# Reading a Nanobody Interface, Change by Change

Target: (S)-ureidoglycine aminohydrolase cupin domain-containing protein, from Micrococcales: MSYRLWAREDLRTGIWEVTPGEFKSTRPGYDEICQILSGSGTITEPDGSSFEIGPGTLFVTPAGWEGHWTIRETVRKMWVVKNVPADAEQ

Starting nanobody, numbered sequentially along the chain shown: QVQLQESGGGLVQAGGSLRLSCAGSGRISSNYIMAWFRQAPGKEREFVSSIHLGTGSPVYRDSVKGRFTIARDNAANAVYLQMNSLKPEDTAVYYCAAGRYEFDFDYWGQGTQVTVSS

Predicted complex (target, then binder):
Amino acid sequence: MSYRLWAREDLRTGIWEVTPGEFKSTRPGYDEICQILSGSGTITEPDGSSFEIGPGTLFVTPAGWEGHWTIRETVRKMWVVKNVPADAEQ
Amino acid sequence: QVQLQESGGGLVQAGGSLRLSCAGSGRISSNYIMAWFRQAPGKEREFVSSIHLGTGSPVYRDSVKGRFTIARDNAANAVYLQMNSLKPEDTAVYYCAAGRYEFDFDYWGQGTQVTVSS
């Protein structure tokens, strides 16, 4: 569940909520700044490293990032997304 | 702007297959993601699969990986979800979505029912 709070052409912010479960996420062509407001879980990255998320956890998932999320308690997250400039590809 | 139309839903026996289609009207930028979500009765809508239109890179929910395949057809302005080895727990209304960012989609279809009976 995602609730968009504010948007411009290349930048958005909002709130996201997910119940317990597992999923993979990616960041094609954009960066995301994340701060966990409530809940708990673990993020595992492709190199096998992982970190816990909980209230107050602040992290960035840059363009091209991949991660596997294991949600133990319903997570509520503030997010900011910013496009990577398209001129780097043309 | 962009309108999305799902098709291909129906009733199928467990172990069977269905192919969902999502056709978009209007131009969809190659930096967009198209995705499938589903919602079963009494449950929240959940992510199933997505594909980046520019790169063709797919993402799958773990529980469908290996059984479902997402594909794009940019010339037809469409994406498809091939669903194999269907299980009763796959029963849901399946929604197509499109947007620039994962999990924050600007366009949604009306949904197509998939029912898997034993």

Nobody has measured binding here: the structures and the outcomes alike come from a structure prediction model.

## The tip of CDR3

What happens if the charge at one end of CDR3 is reversed? The first mutant makes one change, R to D at position 100. In the starting design, the binder's R100 reaches the target's P28 and G29, where its side chain hydrogen-bonds to their backbone, and it also rests against the target's N83.

Result: the mutant scores below the starting design, which stays the incumbent. The model finds no dependable placement for D100, so no new contacts can be read. A likely reason is that aspartate is shorter than arginine and carries the opposite charge, so it cannot replace that long, positive reach.

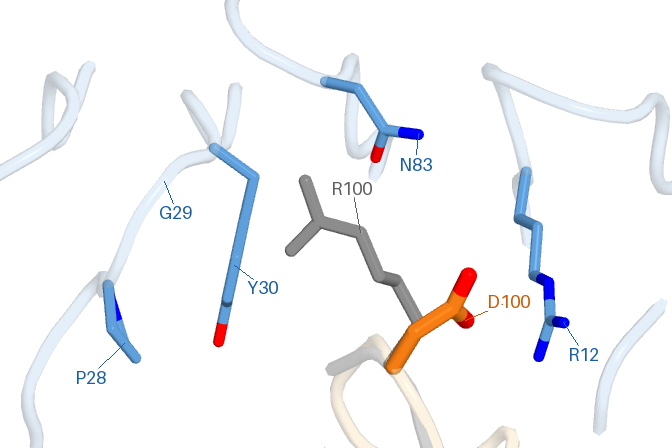
Close-up of R to D at position 100, laid onto the earlier design's pose, with the old side chain gray, the new one orange and target residues including P28, G29 and N83 blue. Throughout, dashed lines are the polar contacts of just the one model drawn; only those that persist from model to model count as bonds in the text.

Three positions along, what does an aromatic side chain contribute? The next mutant carries F to Q at position 103. The binder's F103 has one listed contact, a hydrogen bond from its backbone to the target's S2. Its side chain has none.

Result: the change is predicted to be advantageous, and Q103 joins the incumbent. The backbone bond to S2 remains, and the new side chain now lies against the target's W16 and W79 and hydrogen-bonds to its E32. Glutamine probably suits this spot because it is polar and can hydrogen-bond to a charged neighbor, which phenylalanine cannot do.

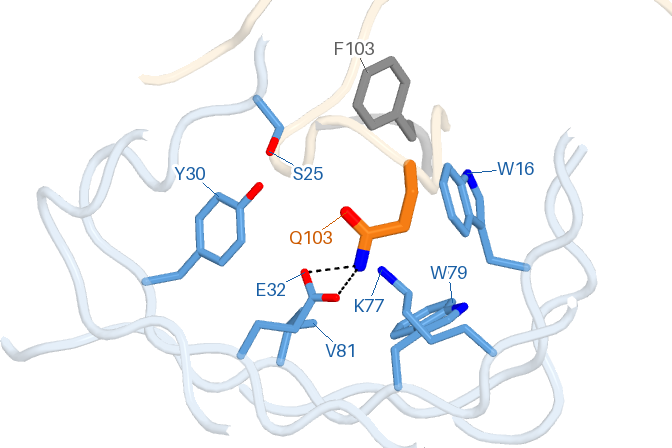
Close-up of F to Q at position 103, with target residues including W16, E32, K77 and W79.

Would a full negative charge serve as well as a neutral polar group at the same place? This mutant has Q to D at position 103. The glutamine it replaces touches the target's W16 and W79 and bonds to E32, an acidic residue, while the basic K77 is close by.

Result: the mutant scores far above the incumbent and replaces it, so D103 is carried forward. D103 keeps the backbone bond to S2 and the contacts with both tryptophans, and it forms a salt bridge with the target's K77. It also sits near E32, a like charge that should count against it. The attraction to K77 may outweigh that cost. Contacts appear elsewhere too: the binder's E44 meets T19, D62 pairs backbone to backbone with E22, and D104 hydrogen-bonds to S2.

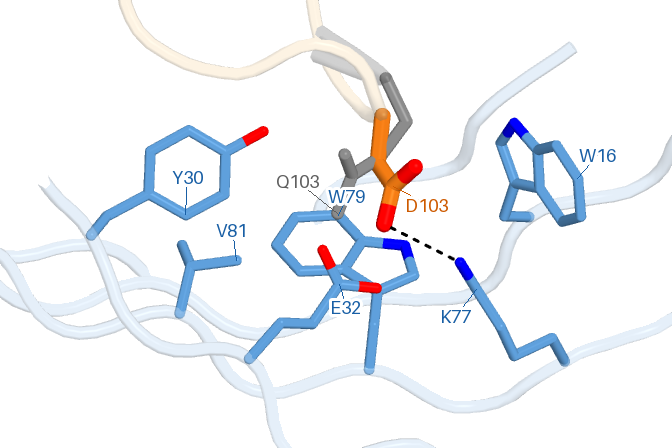
Close-up of Q to D at position 103, with target residues including W16, E32, K77 and W79.

## CDR2 and the acidic stretch of CDR3

Can a larger side chain in CDR2 make more of its surroundings? Here the change is V to Y at position 59. The binder's V59 is a small nonpolar residue that touches only the target's K24.

Result: the change is predicted to impair binding, and V59 stays. Yet Y59 touches both K24 and T26, one residue more than valine did. Elsewhere, the binder's E102 loses a hydrogen bond to the target's S25. The local contacts do not explain the drop, a reminder that more contact need not mean a better prediction.

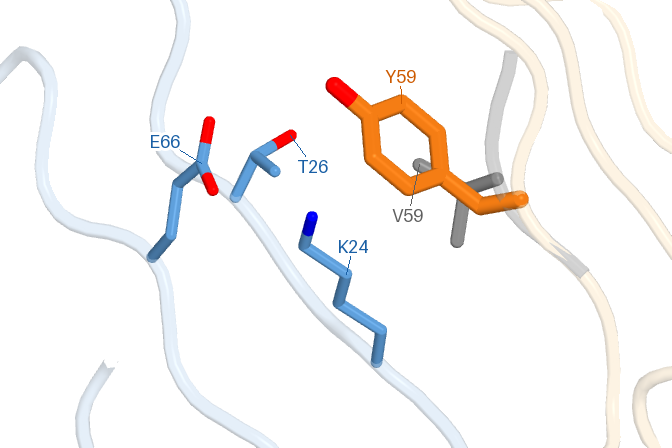
Close-up of V to Y at position 59, with target residues K24, T26 and E66.

What if two charged CDR3 residues become neutral together? This mutant combines R to Y at position 100 with D to N at position 104. R100 still bonds to the backbone of the target's P28 and G29. D104 forms salt bridges with the target's R4 and R12, hydrogen-bonds to S2, rests against R4 and W79, and makes a backbone hydrogen bond to R12.

Result: the pair is predicted to be severely damaging, and the incumbent is unchanged. Neither new side chain has a trustworthy position. Both changes remove a charge, which could weaken the contacts described, but the mutant cannot show which one matters more.

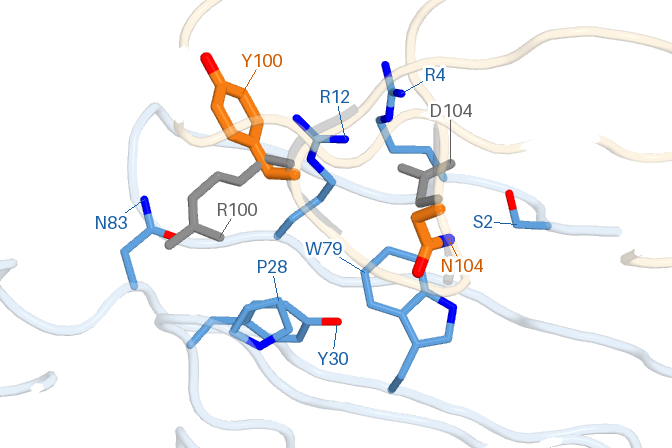
Close-up of R to Y at position 100 and D to N at position 104, laid onto the earlier design's pose, with target residues including R4, R12, P28 and W79.

Does CDR2 accept an acid where it meets a proline? The change is H to E at position 52. The binder's H52 lies against the target's P28, its only listed contact.

Result: the mutant scores far below the incumbent, which keeps H52. The model gives no reliable position for E52. Glutamate is flexible and negatively charged, so it is probably a poor match for the nonpolar surface of a proline.

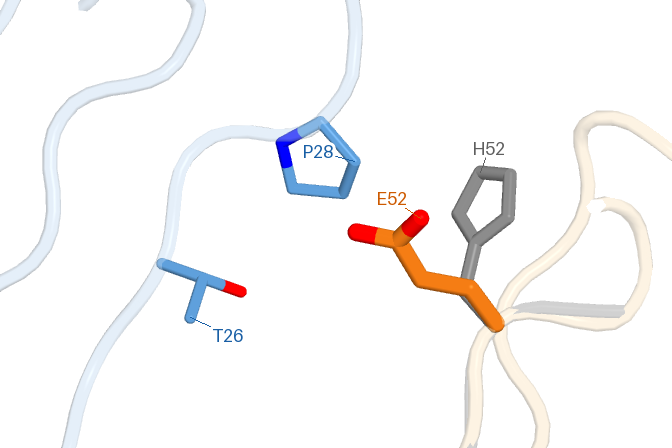
Close-up of H to E at position 52, laid onto the earlier design's pose, with target residues T26 and P28.

How much of D104's role can a small, neutral, polar residue fill? This mutant tests D to S at position 104 alone. The aspartate has the same contacts as before: salt bridges with the target's R4 and R12, and further contacts with S2 and W79.

Result: the change is expected to reduce affinity, and D104 stays. S104 still hydrogen-bonds to R12, through both backbone and side chain, and still touches W79. Both salt bridges and the bond to S2 are gone. Serine has no charge to offer two arginines, which is the likely reason for the loss.

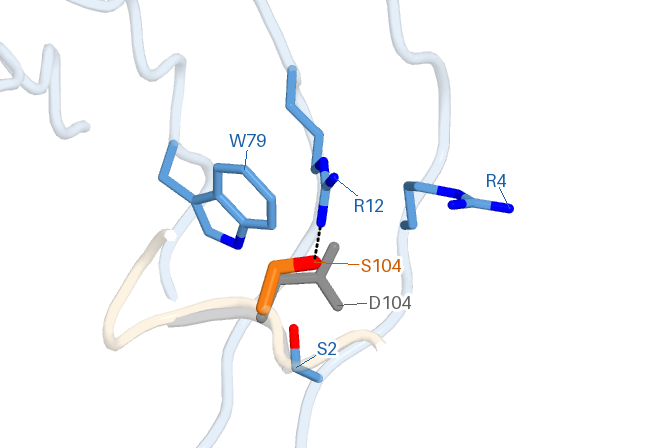
Close-up of D to S at position 104, with target residues S2, R4, R12 and W79.

## CDR1, CDR2 and the tyrosine of CDR3

Can residues that do not touch the target still matter? Two changes come together here: N to R at position 31, in CDR1, and P to S at position 58, in CDR2. Neither original residue has a steady contact with the target.

Result: the pair is predicted to be helpful, and both R31 and S58 enter the incumbent. Neither gains a steady contact, and the binder's E102 loses its hydrogen bond to the target's S25. The contacts therefore offer no explanation, and the gain belongs to the pair, since neither change is tested alone.

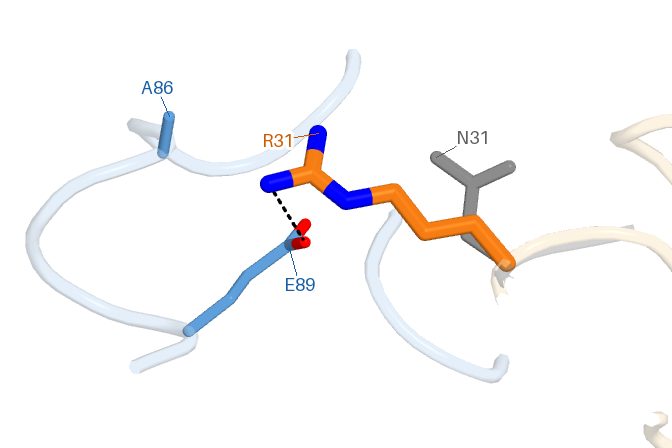
Close-up of N to R at position 31, with target residues A86 and E89.

What does CDR3 need from its tyrosine, and from the acid five residues on? This mutant joins Y to L at position 101 with D to Q at position 106. The binder's Y101 lies among the target's R12, Y30, V81 and N83 and hydrogen-bonds to N83. D106 forms salt bridges with R4 and R12.

Result: the mutant scores far below the incumbent, and neither change is kept. No confident contacts can be read for L101 or Q106. Leucine lacks the aromatic ring and the hydroxyl, and glutamine lacks the charge, so either swap could contribute; the pair does not separate them.

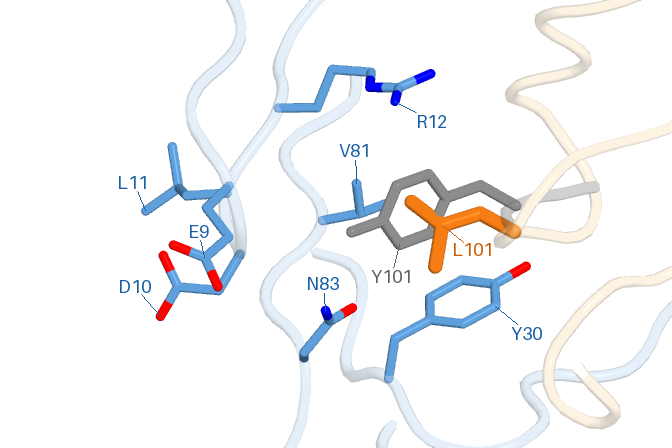
Close-up of Y to L at position 101, laid onto the earlier design's pose, with target residues including R12, Y30, V81 and N83.

Does a change to CDR2 read differently once R31 and S58 are in place? V to Y at position 59 returns, now on the new incumbent. As before, V59 touches only the target's K24.

Result: it is again predicted to be damaging, and valine stays. Y59 meets K24 and T26, just as it did on the earlier background. The added contact with T26 still comes without a gain, and the contacts do not say why.

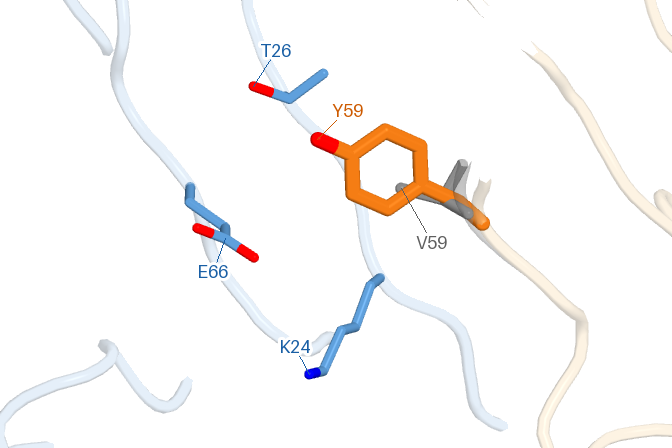
Close-up of V to Y at position 59 in the newer background, with target residues K24, T26 and E66.

Could another ring that can hydrogen-bond stand in for tyrosine? The change is Y to H at position 101, made alone. The tyrosine touches the target's R12, Y30, V81 and N83, with a hydrogen bond to N83.

Result: the mutant is expected to reduce affinity greatly, and Y101 stays. H101 keeps the bond to N83 and still touches R12, Y30 and V81. The losses lie mostly elsewhere: the binder's R100 no longer bonds to the backbone of P28 and G29, and D104 loses its bond to S2. Histidine's smaller, more polar ring probably fills this space less well.

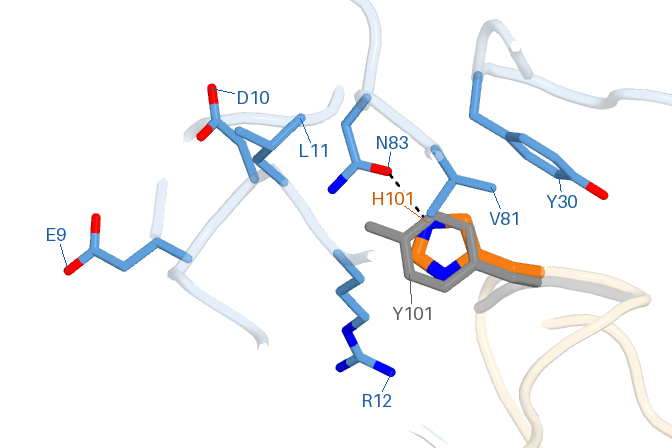
Close-up of Y to H at position 101, with target residues including R12, Y30, V81 and N83.

Can two neighboring acids in CDR3 be replaced by branched, uncharged residues? This mutant has D to I at position 103 and D to T at position 104. D103 pairs with the target's K77 and touches W16 and W79, while D104 pairs with R4 and R12.

Result: the double change is predicted to be highly damaging, and both aspartates remain. Neither I103 nor T104 settles in a dependable position. Two negative charges facing basic target residues are lost at once, which plausibly hurts, though the share of each is unknown.

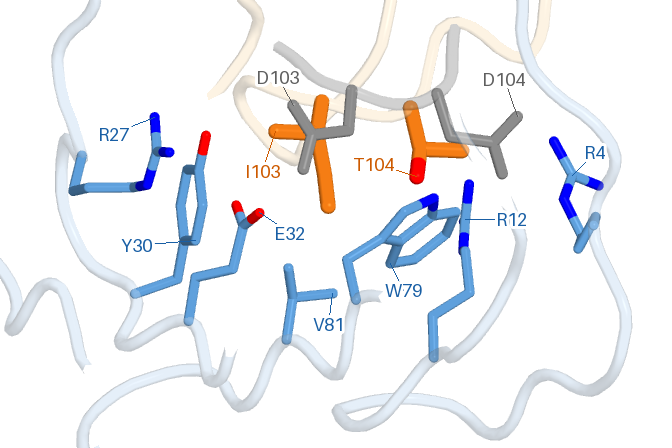
Close-up of D to I at position 103 and D to T at position 104, laid onto the earlier design's pose, with target residues including R4, R12, E32 and W79.

Is tyrosine's ring enough without its hydroxyl? Y to F at position 101 is almost the smallest test available. The tyrosine's ring lies among the target's R12, Y30, V81 and N83, and its side chain hydrogen-bonds to N83.

Result: the mutant scores far below the incumbent, and Y101 is kept. F101 touches the same four residues but has no hydrogen bond to N83. The binder's R100 again loses its bonds to the backbone of P28 and G29, and D104 its bond to S2. Since the ring's neighbors are unchanged, the missing hydroxyl is the likeliest starting point for the loss.

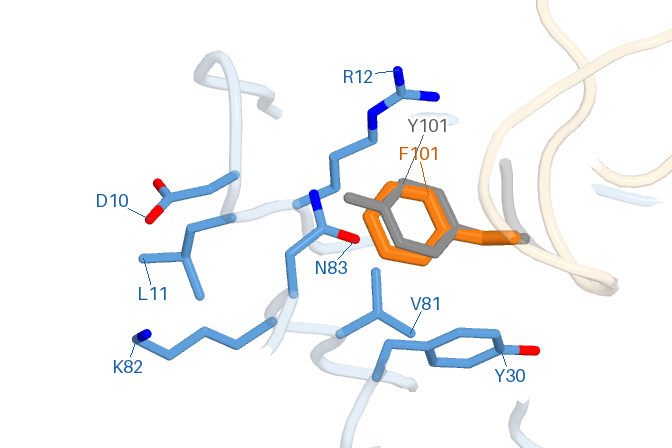
Close-up of Y to F at position 101, with target residues including R12, Y30, V81 and N83.

What if the tyrosine is cut down to a small polar residue while an aromatic ring appears farther along? The mutant combines Y to S at position 101 with D to Y at position 106. Y101 has the contacts just described, and D106 forms salt bridges with the target's R4 and R12.

Result: the pair is predicted to be strongly harmful, and neither change is carried forward. The model places neither S101 nor Y106 with confidence. Serine lacks the ring, and tyrosine at 106 lacks the negative charge; either could be responsible.

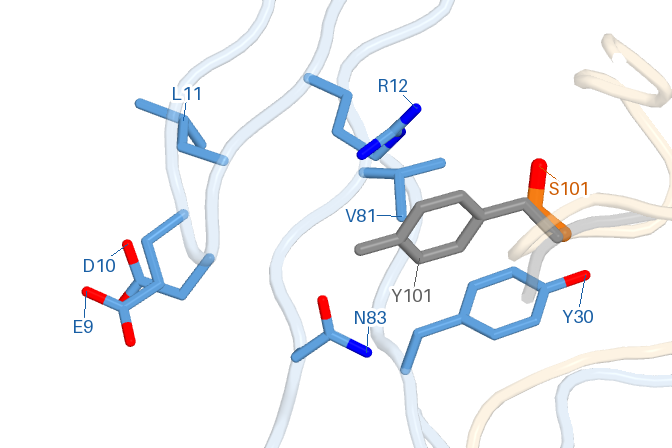
Close-up of Y to S at position 101, with target residues including R12, Y30, V81 and N83.

## Several loops at once

How does the interface respond when CDR2 and CDR3 change together? Three changes combine: H to V at position 52, E to T at position 102 and D to Y at position 104. H52 lies against the target's P28. E102 forms a salt bridge with R27, hydrogen-bonds to T26, touches S25 and makes a backbone hydrogen bond to Y30. D104 pairs with R4 and R12.

Result: the mutant is predicted to impair binding severely, and all three original residues stay. None of the replacements has a reliable position. Two acids that face target arginines are gone, a plausible cause, but the three effects cannot be separated.

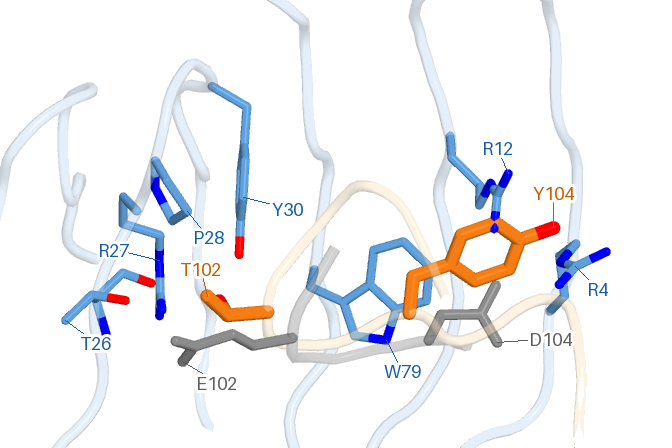
Close-up of E to T at position 102 and D to Y at position 104, laid onto the earlier design's pose, with target residues including R4, R12, R27 and W79.

Could an aromatic residue at 104 make up in contact what it loses in charge? This mutant has D to F at position 104 alone. The aspartate pairs with the target's R4 and R12, bonds to S2 and rests against R4 and W79.

Result: the change is predicted to be very damaging, and D104 remains. F104 touches S2, Y3, R4 and W79, yet its salt bridges are gone. Elsewhere in the binder, F47 loses contact with F23, D103 with W16, and D106 its salt bridge with R4. Added contact does not seem to repay the lost charge.

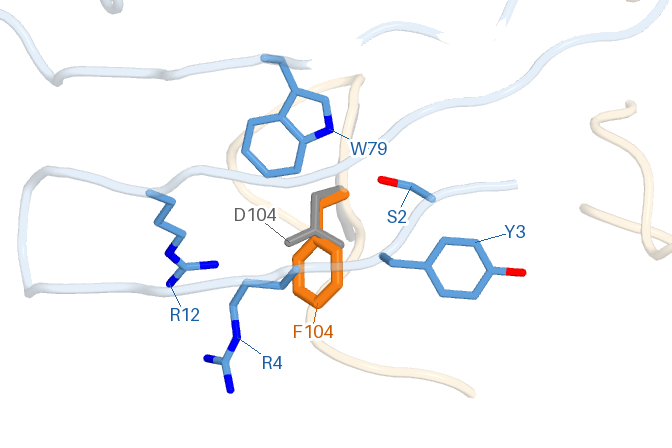
Close-up of D to F at position 104, with target residues S2, Y3, R4, R12 and W79.

What if one change is made in each of the three CDRs? The changes are I to L at position 33, V to Y at position 59 and D to S at position 103. I33 touches the target's P28 and V59 touches K24. D103 pairs with K77, lies against W16 and W79, and sits near the like charge of E32.

Result: the trio is predicted to improve binding, and L33, Y59 and S103 all enter the incumbent. L33 now meets T26 as well as P28. Y59 touches K24, T26 and E66 and hydrogen-bonds to the last two. S103 keeps both tryptophan contacts and hydrogen-bonds to E32 and K77, though its backbone bond to S2 is lost. E102 trades some contact with T26 for a bond to S25. Serine may help by removing the like charge near E32, but credit belongs to the three together.

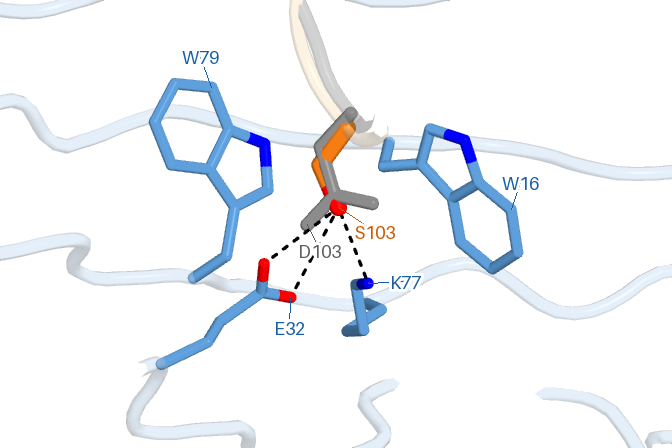
Close-up of D to S at position 103, with target residues W16, E32, K77 and W79.

Does the newer CDR1 residue allow serine at 104? This mutant pairs L to M at position 33 with D to S at position 104. L33 touches the target's T26 and P28, and D104 has its salt bridges with R4 and R12.

Result: the mutant scores far below the incumbent, which keeps both residues. Neither M33 nor S104 has a dependable position. The loss of charge at 104 fits the earlier serine result, but what methionine adds to the harm is unknown.

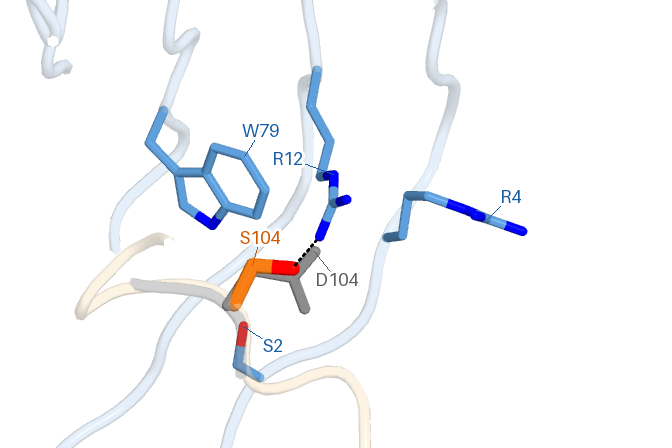
Close-up of D to S at position 104, paired with the change at 33, with target residues S2, R4, R12 and W79.

Can valine, compact and nonpolar, serve in all three loops? The changes are L to V at position 33, H to V at position 52 and Y to V at position 101. L33 and H52 both touch the target's P28, and Y101 lies among R12, Y30, V81 and N83, bonded to N83.

Result: the trio is predicted to be severely harmful, and none of it is kept. No replacement has a trustworthy position. Valine at 101 has neither ring nor hydroxyl, which probably contributes, but the other two changes may also do harm.

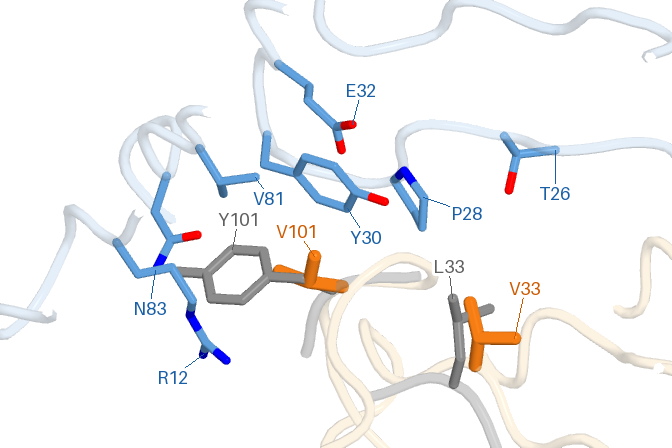
Close-up of L to V at position 33 and Y to V at position 101, with target residues including T26, P28, Y30 and N83.

The best design overall is therefore the one with R31, L33, S58, Y59 and S103, predicted to be far better than the start: QVQLQESGGGLVQAGGSLRLSCAGSGRISSRYLMAWFRQAPGKEREFVSSIHLGTGSSYYRDSVKGRFTIARDNAANAVYLQMNSLKPEDTAVYYCAAGRYESDFDYWGQGTQVTVSS

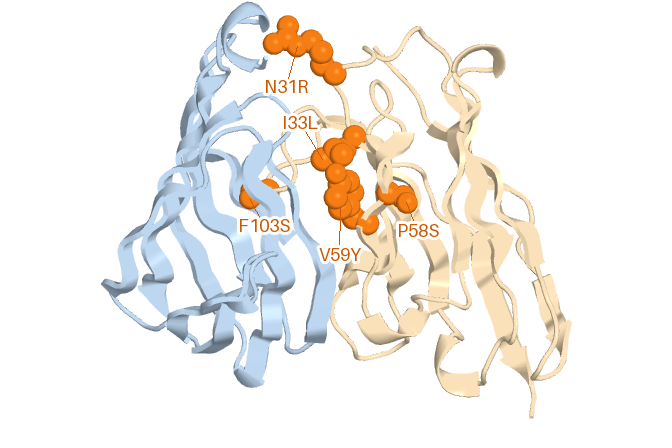
The whole final complex, with the target pale blue, the binder pale orange and the side chains that differ from the start shown as orange spheres.

## What this target wants from a binder

The predictions favor a CDR3 that carries most of the interface. At 101 they favor tyrosine: histidine and phenylalanine each fail alone, so both the full ring and the hydroxyl seem to matter. At 104 they favor aspartate, a negative charge facing the target's R4 and R12. Serine and phenylalanine each score lower there, even with some contacts kept. D106 faces the same arginines and E102 faces R27; keeping both acids is sensible, though they were changed only in combinations. At 100, a long, positive arginine is favored over aspartate, while tyrosine was tried only alongside another change.

Position 103 wants a small or medium polar side chain, between the target's W16 and W79 and near both E32 and K77. Glutamine improves on phenylalanine, and aspartate improves on glutamine. Serine comes in with a successful trio, so its own share is unsettled.

Around the target's P28, the predictions favor histidine at 52 over glutamate, with valine untested alone. Leucine at 33 belongs to the best design, but its separate effect is unknown. Tyrosine at 59 is a lesson in context: it lowers the prediction twice by itself, yet appears in the winning trio, where it reaches E66. The gain from R31 and S58 is real only as a predicted, unexplained pair.

What to avoid, then, is giving up the acids that face the target's arginines, trimming Y101, or counting contacts as if each were a gain.